# Mutating a minibinder against 5-hydroxyisourate hydrolase

A tyrosine close to the C-terminus is the most distinctive residue of this site on a fungal (Dikarya) 5-hydroxyisourate hydrolase. Its ring offers a broad surface for packing, and its hydroxyl can form hydrogen bonds. Around it the site mixes leucines, histidines and small polar residues. All structures and binding effects described here were computed, and none was measured.

Target sequence: MSQPSSASQRLETITAHMATTPAEKPPVTCHVLDTTIGRPASDIKCTLLQFPEGKLGIEATADELATGTTNQDGRVTSWSGEKLKLQDGAVYKIRFEVEEYFKRSGQETFFPFVEITFRVRSTQEHYHVPLLLAGWSYSTYRGS

Starting binder, 63 residues: GILIFEFDGVEIEVSEVDEDESALLVEVVINDKDYRVLVHRDEDDRYVIHVLDENSVLVRIFQ

A model of the two together, with the target as the first chain:
């Protein structure tokens, strides 16, 4: 079968190396990438919340643990308050205040905010939560 | 470095450039369908390659 000619095109890669520090990472980090423009989404307020043990029904509510803001690389690498301590088997969510981000750039969005709920199976692991964000869609997966 | 991956039976090559940036987004046509390829570095400085469909829905990840 012939190969499509466009598939062999060389992509120009611009790779940014953020200065990494030896500082200890918090147990949860997140990263917001604006997939419309291919750039990090900075200055997005994020809230980390925890669901009470054993309460995940439709009426369950999560309690605020900490807040953070995405930096110029689109990452939350530190959280407000005291050092985070997570619990094995507990369920958390991160709320991303995406509407203000789009408003600053004159863009519309379907989403007043985005929330991603996840389970921490073991506190000995690190949890990275990427958000691939566009005005009318988003994707996430467990990173790292 | 150069990143090479296969998607939908097609080999795709990404060339590294000297400038530091957080991500690279390229629009491509693979087997007559429009895709967007988003490349960035994870927390361990490894490349992560995302293939997004025409609606910006993630359809494949390579690490």
């Amino acid at each position: 079968m012939s190969q499509p000619s466009s598939a062999s095109q060389r992509l120009e890669t611009i790779t940014a190396h953020m200065a990494t520090t030896p500082a200890e990472k918090p147990p949860v980090t997140c990263h917001v990438l604006d997939t419309t423009i291919g750039r990090p989404a900075s200055d997005i307020k994020c809230t980390l919340l925890q669901f009470p043990e054993g309460k995940l029904g439709i009426e369950a509510t999560a309690d605020e643990l900490a807040t953070g803001t995405t930096n110029q690389d689109g990452r939350v690498t530190s959280w407000s308050g005291e050092k985070l301590k997570l619990q094995d088997g507990a369920v958390y969510k991160i709320r991303f205040e995406v509407e203000e981000y789009f408003k600053r750039s004159g863009q519309e969005t379907f989403f007043p905010f985005v929330e991603i709920t996840f389970r921490v199976r073991s506190t000995q692991e690190h949890y990275h939560v990427p958000l691939l964000l566009a005005g009318w869609s988003y994707s996430t997966y467990r990173g790292s | 470095g150069i990143l090479i991956f296969e998607f939908d039976g097609v080999e795709i090559e990404v060339s590294e450039v000297d400038e530091d940036e957080s991500a690279l987004l390229v629009e491509v046509v693979i087997n007559d369908k429009d895709y967007r390829v988003l490349v960035h570095r994870d927390e361990d400085d490894r490349y992560v390659i995302h293939v997004l469909d025409e609606n910006s829905v993630l359809v494949r990840i390579f690490q």

In the starting model, the binder's His50, Leu58 and Ile61 gathered around that tyrosine, the target's Tyr141. The binder's Leu38 and His40 lay against the target's Leu33, while its Arg36 and Glu43 made polar contacts elsewhere on the site. A script chose the mutations. Each step was compared with the parent sequence, meaning the best design up to that point.

## The perimeter of the interface

Step 1 was D45S, in strand 5 of the binder, where Asp45 had no persistent contact with the target. The variant ranked about level with the parent sequence and was not kept. Ser45 found no partner either, although the pose shifted and the binder's Glu43 came to rest against the target's Thr29. The negative charge at position 45 seemed to matter little.

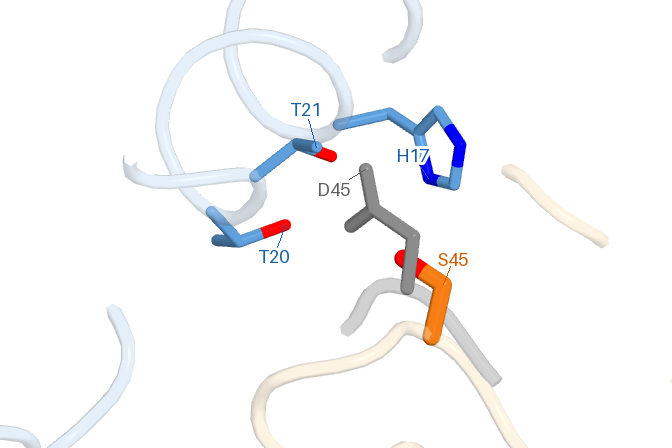
D45S near the target's His17, Thr20 and Thr21, with the old side chain in gray, the new one in orange and target residues in blue. Here and below, any dashes link polar atoms that lie close in one sampled model; only those that persist from model to model count as bonds in the text.

Step 2, E21K, reversed the charge of a binder loop residue that had no regular partner on the target. Predicted binding was essentially unchanged, and Glu21 stayed. The pose moved, but the lysine was no more engaged than the glutamate, which probably explains why the sign of the charge made so little difference.

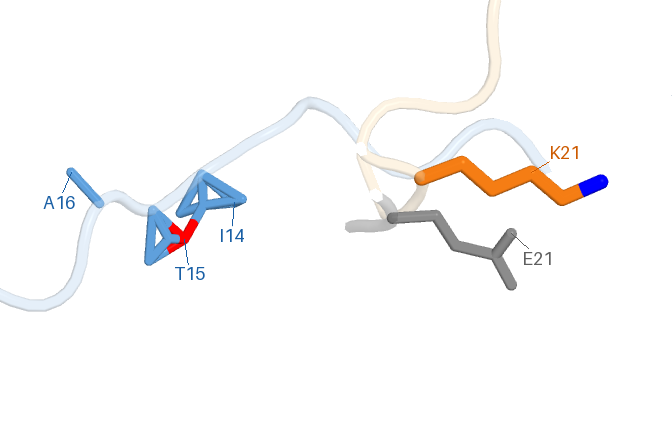
E21K, shown with the target's Ile14, Thr15 and Ala16.

Step 3 introduced S15P in another stretch of binder loop, where the serine made no lasting target contact. The ranking hardly moved, so the parent sequence stood. Pro15 also stayed clear of the target, while the pose shifted and Glu43 again met the target's Thr29. Proline restricts the backbone and removes an amide hydrogen, and this loop apparently tolerated both.

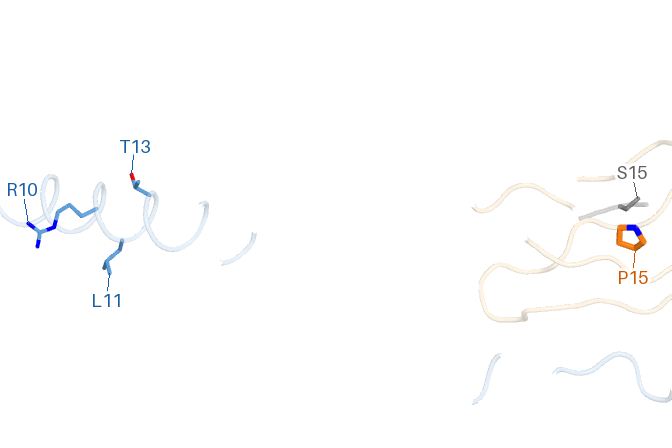
S15P, shown with the target's Arg10, Leu11 and Thr13.

In step 4, L24V shortened a strand 3 residue that only grazed the target's Gly38. It ranked about the same as the parent sequence and was set aside. Val24 made no consistent contact, and the binder's Ser22 lost its packing against the target's Pro40. Both contacts were probably too marginal to affect the result.

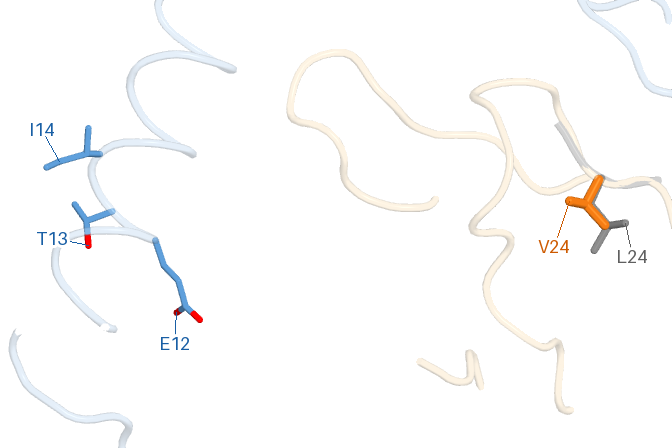
L24V, shown with the target's Glu12, Thr13 and Ile14.

Step 5, Y47W, enlarged an aromatic residue in strand 5 that had no sustained contact with the target. No clear change in binding was predicted, and Tyr47 was retained. The tryptophan did not engage the target, though the pose shifted and Glu43 settled against the target's Thr29 and His126. A larger ring seemed to offer nothing without a surface to cover.

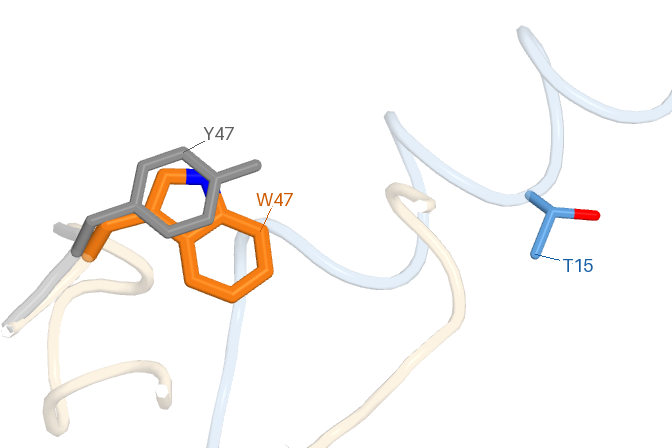
Y47W, shown with the target's Thr15.

Step 6 was A23V, at a binder loop position where the alanine lightly brushed the target's Leu33 and Gly38. This mutation was predicted to boost binding, and the variant became the parent sequence. Val23 nestled against the target's Gly38, Arg39 and Pro40. As the pose shifted, the binder's Ser22 left Pro40 and its Glu43 gained packing with Thr29.

Glycine has no side chain, so it leaves room for a neighbor to approach the backbone, and proline adds a nonpolar ring. Valine's extra methyl groups probably filled space there that alanine could not reach. The Thr29 contact was a less likely cause, since it had also appeared in steps that left the ranking unchanged.

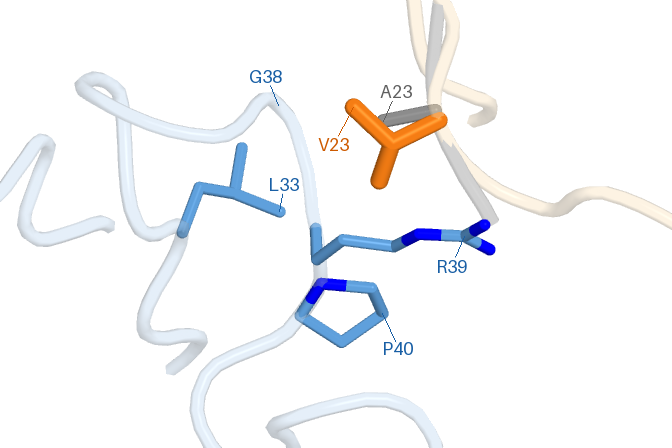
A23V, shown with the target's Leu33, Gly38, Arg39 and Pro40.

## Strand 5 and the loop leading into it

Step 7, H50L, replaced a binder histidine that lay against the target's Leu132 and Tyr141 and hydrogen-bonded to the tyrosine. The variant ranked lower and was dropped. In a shifted pose, Leu50 still touched both residues, but the hydrogen bond was gone. Leucine has no polar side-chain atoms, so it may have covered part of Tyr141 without supplying the polar partner that histidine had provided.

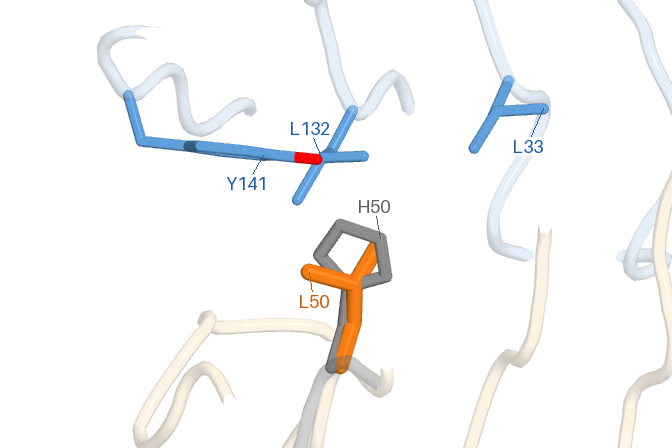
H50L, shown with the target's Leu33, Leu132 and Tyr141.

Step 8 exchanged isomers with L52I, at a strand 5 position that rested on the target's Thr35. The swap was predicted to diminish binding, so Leu52 stayed. Ile52 still met Thr35, and the binder's Ser56 even gained a backbone hydrogen bond to the target's Ser137. These contacts did not explain the decline. Isoleucine branches closer to the backbone than leucine and may simply have fitted less well.

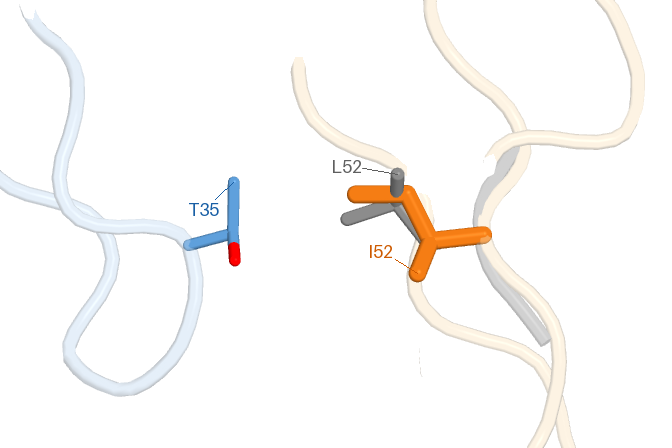
L52I, shown with the target's Thr35.

Step 9 was E43T. The binder's Glu43 reached from its loop to form a salt bridge with the target's Lys25 and hydrogen bonds with Thr29 and His126, while lying against Thr29 and His128. The mutant ranked below the parent sequence and was discarded.

Thr43 kept the His128 contact and engaged the target's terminal Ser144, through packing and through hydrogen bonds to its backbone. The links to Lys25, Thr29 and His126 disappeared. Threonine is short and neutral, and its new contacts apparently could not replace a carboxylate long enough to reach that polar cluster.

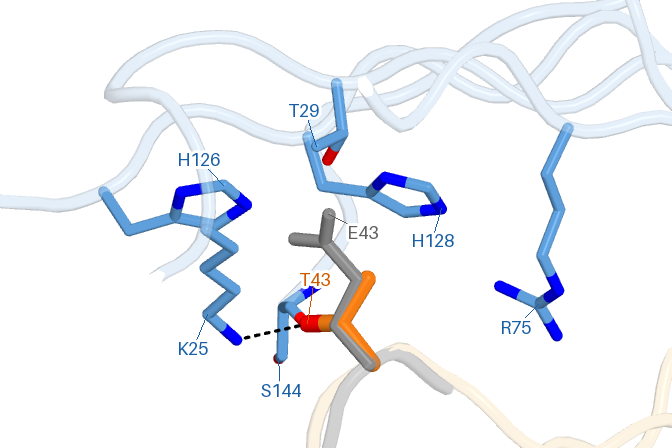
E43T, shown with the target's Lys25, Thr29, Arg75, His126, His128 and Ser144.

## Flanking loops and the end of strand 4

Step 10, S56G, removed the side chain of a binder loop residue that skimmed the target's Thr35, Ala134, Ser137 and Ser139. The two designs ranked about equally, and the serine was kept. Gly56 retained only faint contact with Ser137 and Ser139, and elsewhere the binder's Leu25 picked up the target's Ile37. The serine hydroxyl probably contributed little.

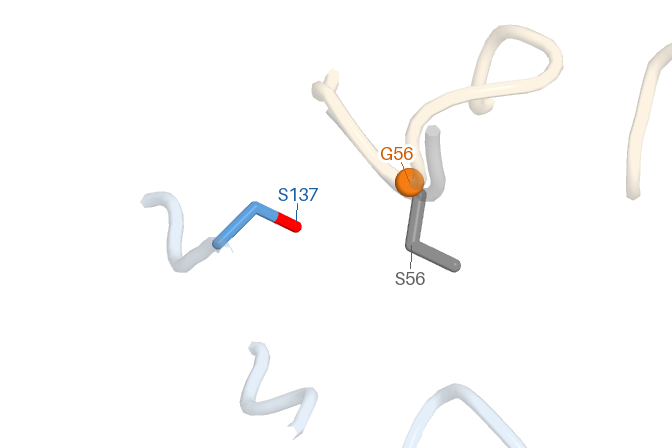
S56G, shown with the target's Ser137.

In step 11, R41W altered a strand 4 residue whose backbone hydrogen-bonded to the target's Arg75. Weaker binding was predicted, and the parent sequence remained in place. Trp41 preserved the backbone bond and leaned on the target's His17, while Glu43 gained a hydrogen bond to the target's His128. Nothing in these contacts accounted for the lower rank. Replacing a flexible, charged side chain with a rigid, bulky one may have carried a cost elsewhere.

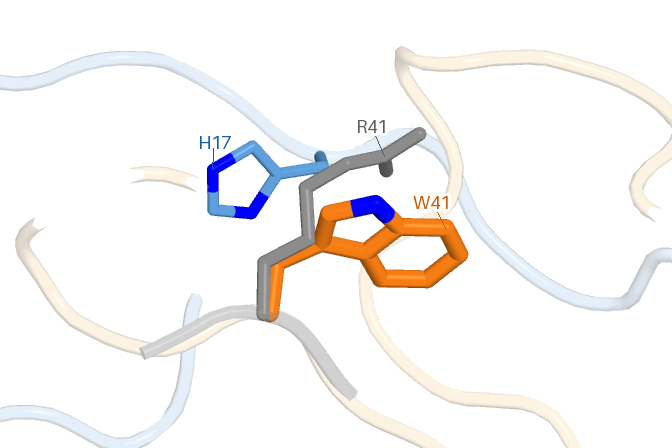
R41W, shown with the target's His17.

Step 12 made D32G in a binder loop that had no stable contact with the target at that position. Predicted binding stayed much the same, and the mutation was not carried forward. Gly32 was likewise out of contact, so the lost charge and added flexibility were presumably too remote to matter.

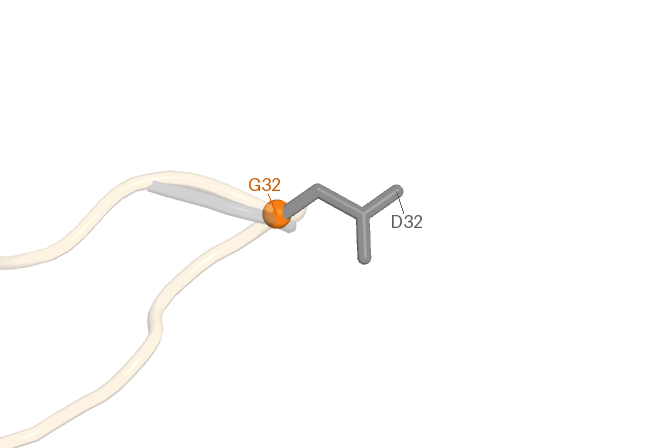
D32G, with no target residue close enough to be drawn.

## The sheet facing Leu33, Thr35 and Tyr141

Step 13 returned to the binder's His50, with its packing against the target's Leu132 and Tyr141 and its hydrogen bond to the latter, and tried H50W. This variant ranked lower than the parent sequence, so histidine was retained. Trp50 kept all those interactions and also reached the target's Leu33 and Pro130. The pose shifted, and the binder's Val23 gained contact with Leu33.

The hydrogen bond was therefore not sufficient, and the extra contacts did not explain the result. Taken with H50L, this suggested that the position needed a side chain both polar and compact. The larger indole may have pushed the binder out of its preferred seating.

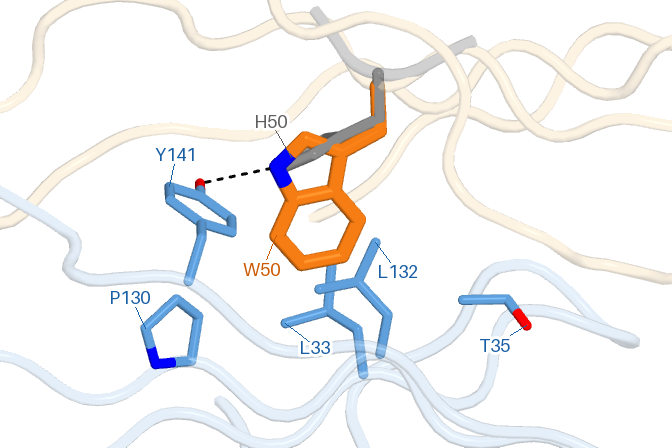
H50W, shown with the target's Leu33, Thr35, Pro130, Leu132 and Tyr141.

Step 14 was H40T, in strand 4, where the binder's histidine sat against the target's His31 and Leu33. The variant ranked higher and took over as the parent sequence, now carrying A23V+H40T. Thr40 kept the Leu33 contact and gave up His31. In the shifted pose, Val23 also reached Leu33, and Glu43 formed a main-chain hydrogen bond with the backbone of the target's Ser144.

Threonine is smaller than histidine and well suited to a β-strand. It may have relieved crowding against His31 and let the neighboring residues settle more favorably.

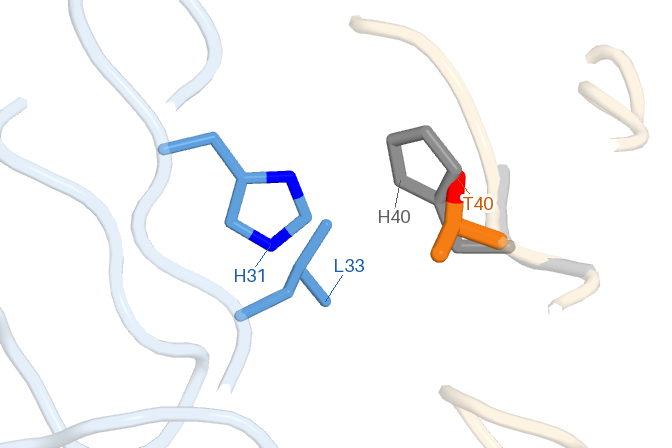
H40T, shown with the target's His31 and Leu33.

Step 15, R36V, changed a strand 4 arginine that hydrogen-bonded to the backbone of the target's Thr35 and Thr36 and lay along Thr36. The substitution was predicted to diminish binding and was not adopted. Val36 had no lasting contact with the target. Arginine's long side chain can donate hydrogen bonds to exposed backbone carbonyls, and valine likely failed here because it had neither the reach nor the donors.

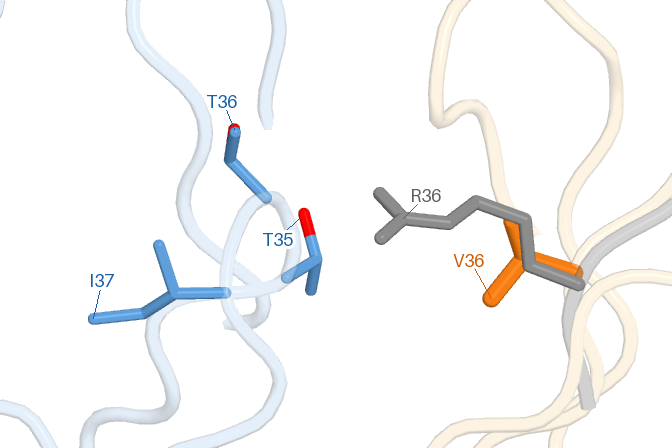
R36V, shown with the target's Thr35, Thr36 and Ile37.

Step 16, I61V, trimmed a strand 6 residue that rested against the target's Tyr141. The ranking was about even, and Ile61 stayed. Val61 still met the ring. The binder's Gln63 gained packing with Tyr141 and a hydrogen bond to the backbone of the target's Arg142, while Asp42 and Glu43 lost their packing and backbone bond, respectively, with the target's Ser144. Either branched side chain seemed adequate, and the other changes may have offset one another.

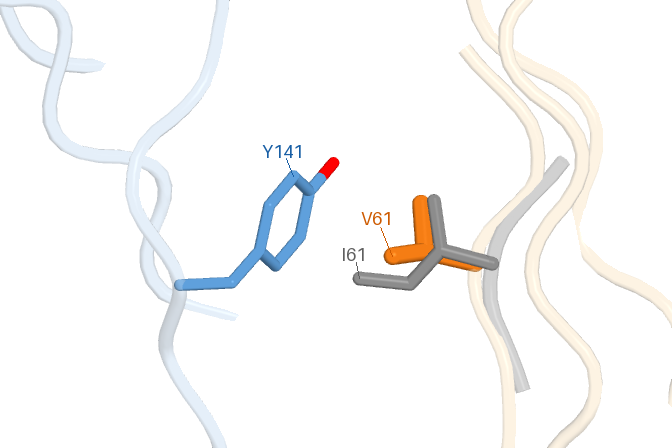
I61V, shown with the target's Tyr141.

## What the site asks of a binder

The best design was A23V+H40T, which ranked far higher than the starting binder and had a confidently predicted interface.

Final sequence: GILIFEFDGVEIEVSEVDEDESVLLVEVVINDKDYRVLVTRDEDDRYVIHVLDENSVLVRIFQ

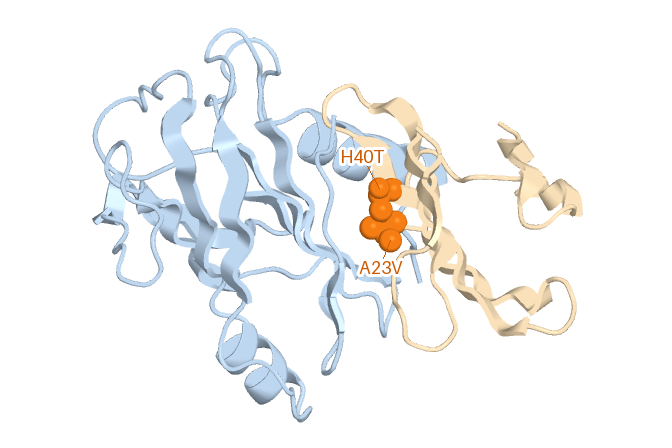
The final complex, with the target in pale blue, the binder in pale orange and the side chains that differ from the start as orange spheres.

The predictions favored modestly sized side chains around the target's Leu33. Valine at binder position 23 covered Leu33, Gly38 and Pro40, and threonine at position 40 was preferred to histidine. Near the target's Tyr141 and Leu132, they favored a compact hydrogen-bonding ring at position 50, with either isoleucine or valine at 61. Against the target's Thr35, leucine at 52 was preferred to isoleucine.

The polar anchors called for long, charged side chains: Arg36 for the backbone of the target's Thr35 and Thr36, and Glu43 for its Lys25, Thr29 and His126. The binder's Leu25, Leu38, Asn55 and Leu58 also supported the modelled interface, but were never varied.

The predictions argued against shortening those anchors, placing leucine at 50, or putting tryptophan at 41 or 50, where added contacts came with a lower rank. Mutations at positions that stayed out of contact, or nearly so, made little difference. Overall, this target favored a close fit over its nonpolar patches, with its polar partners kept satisfied.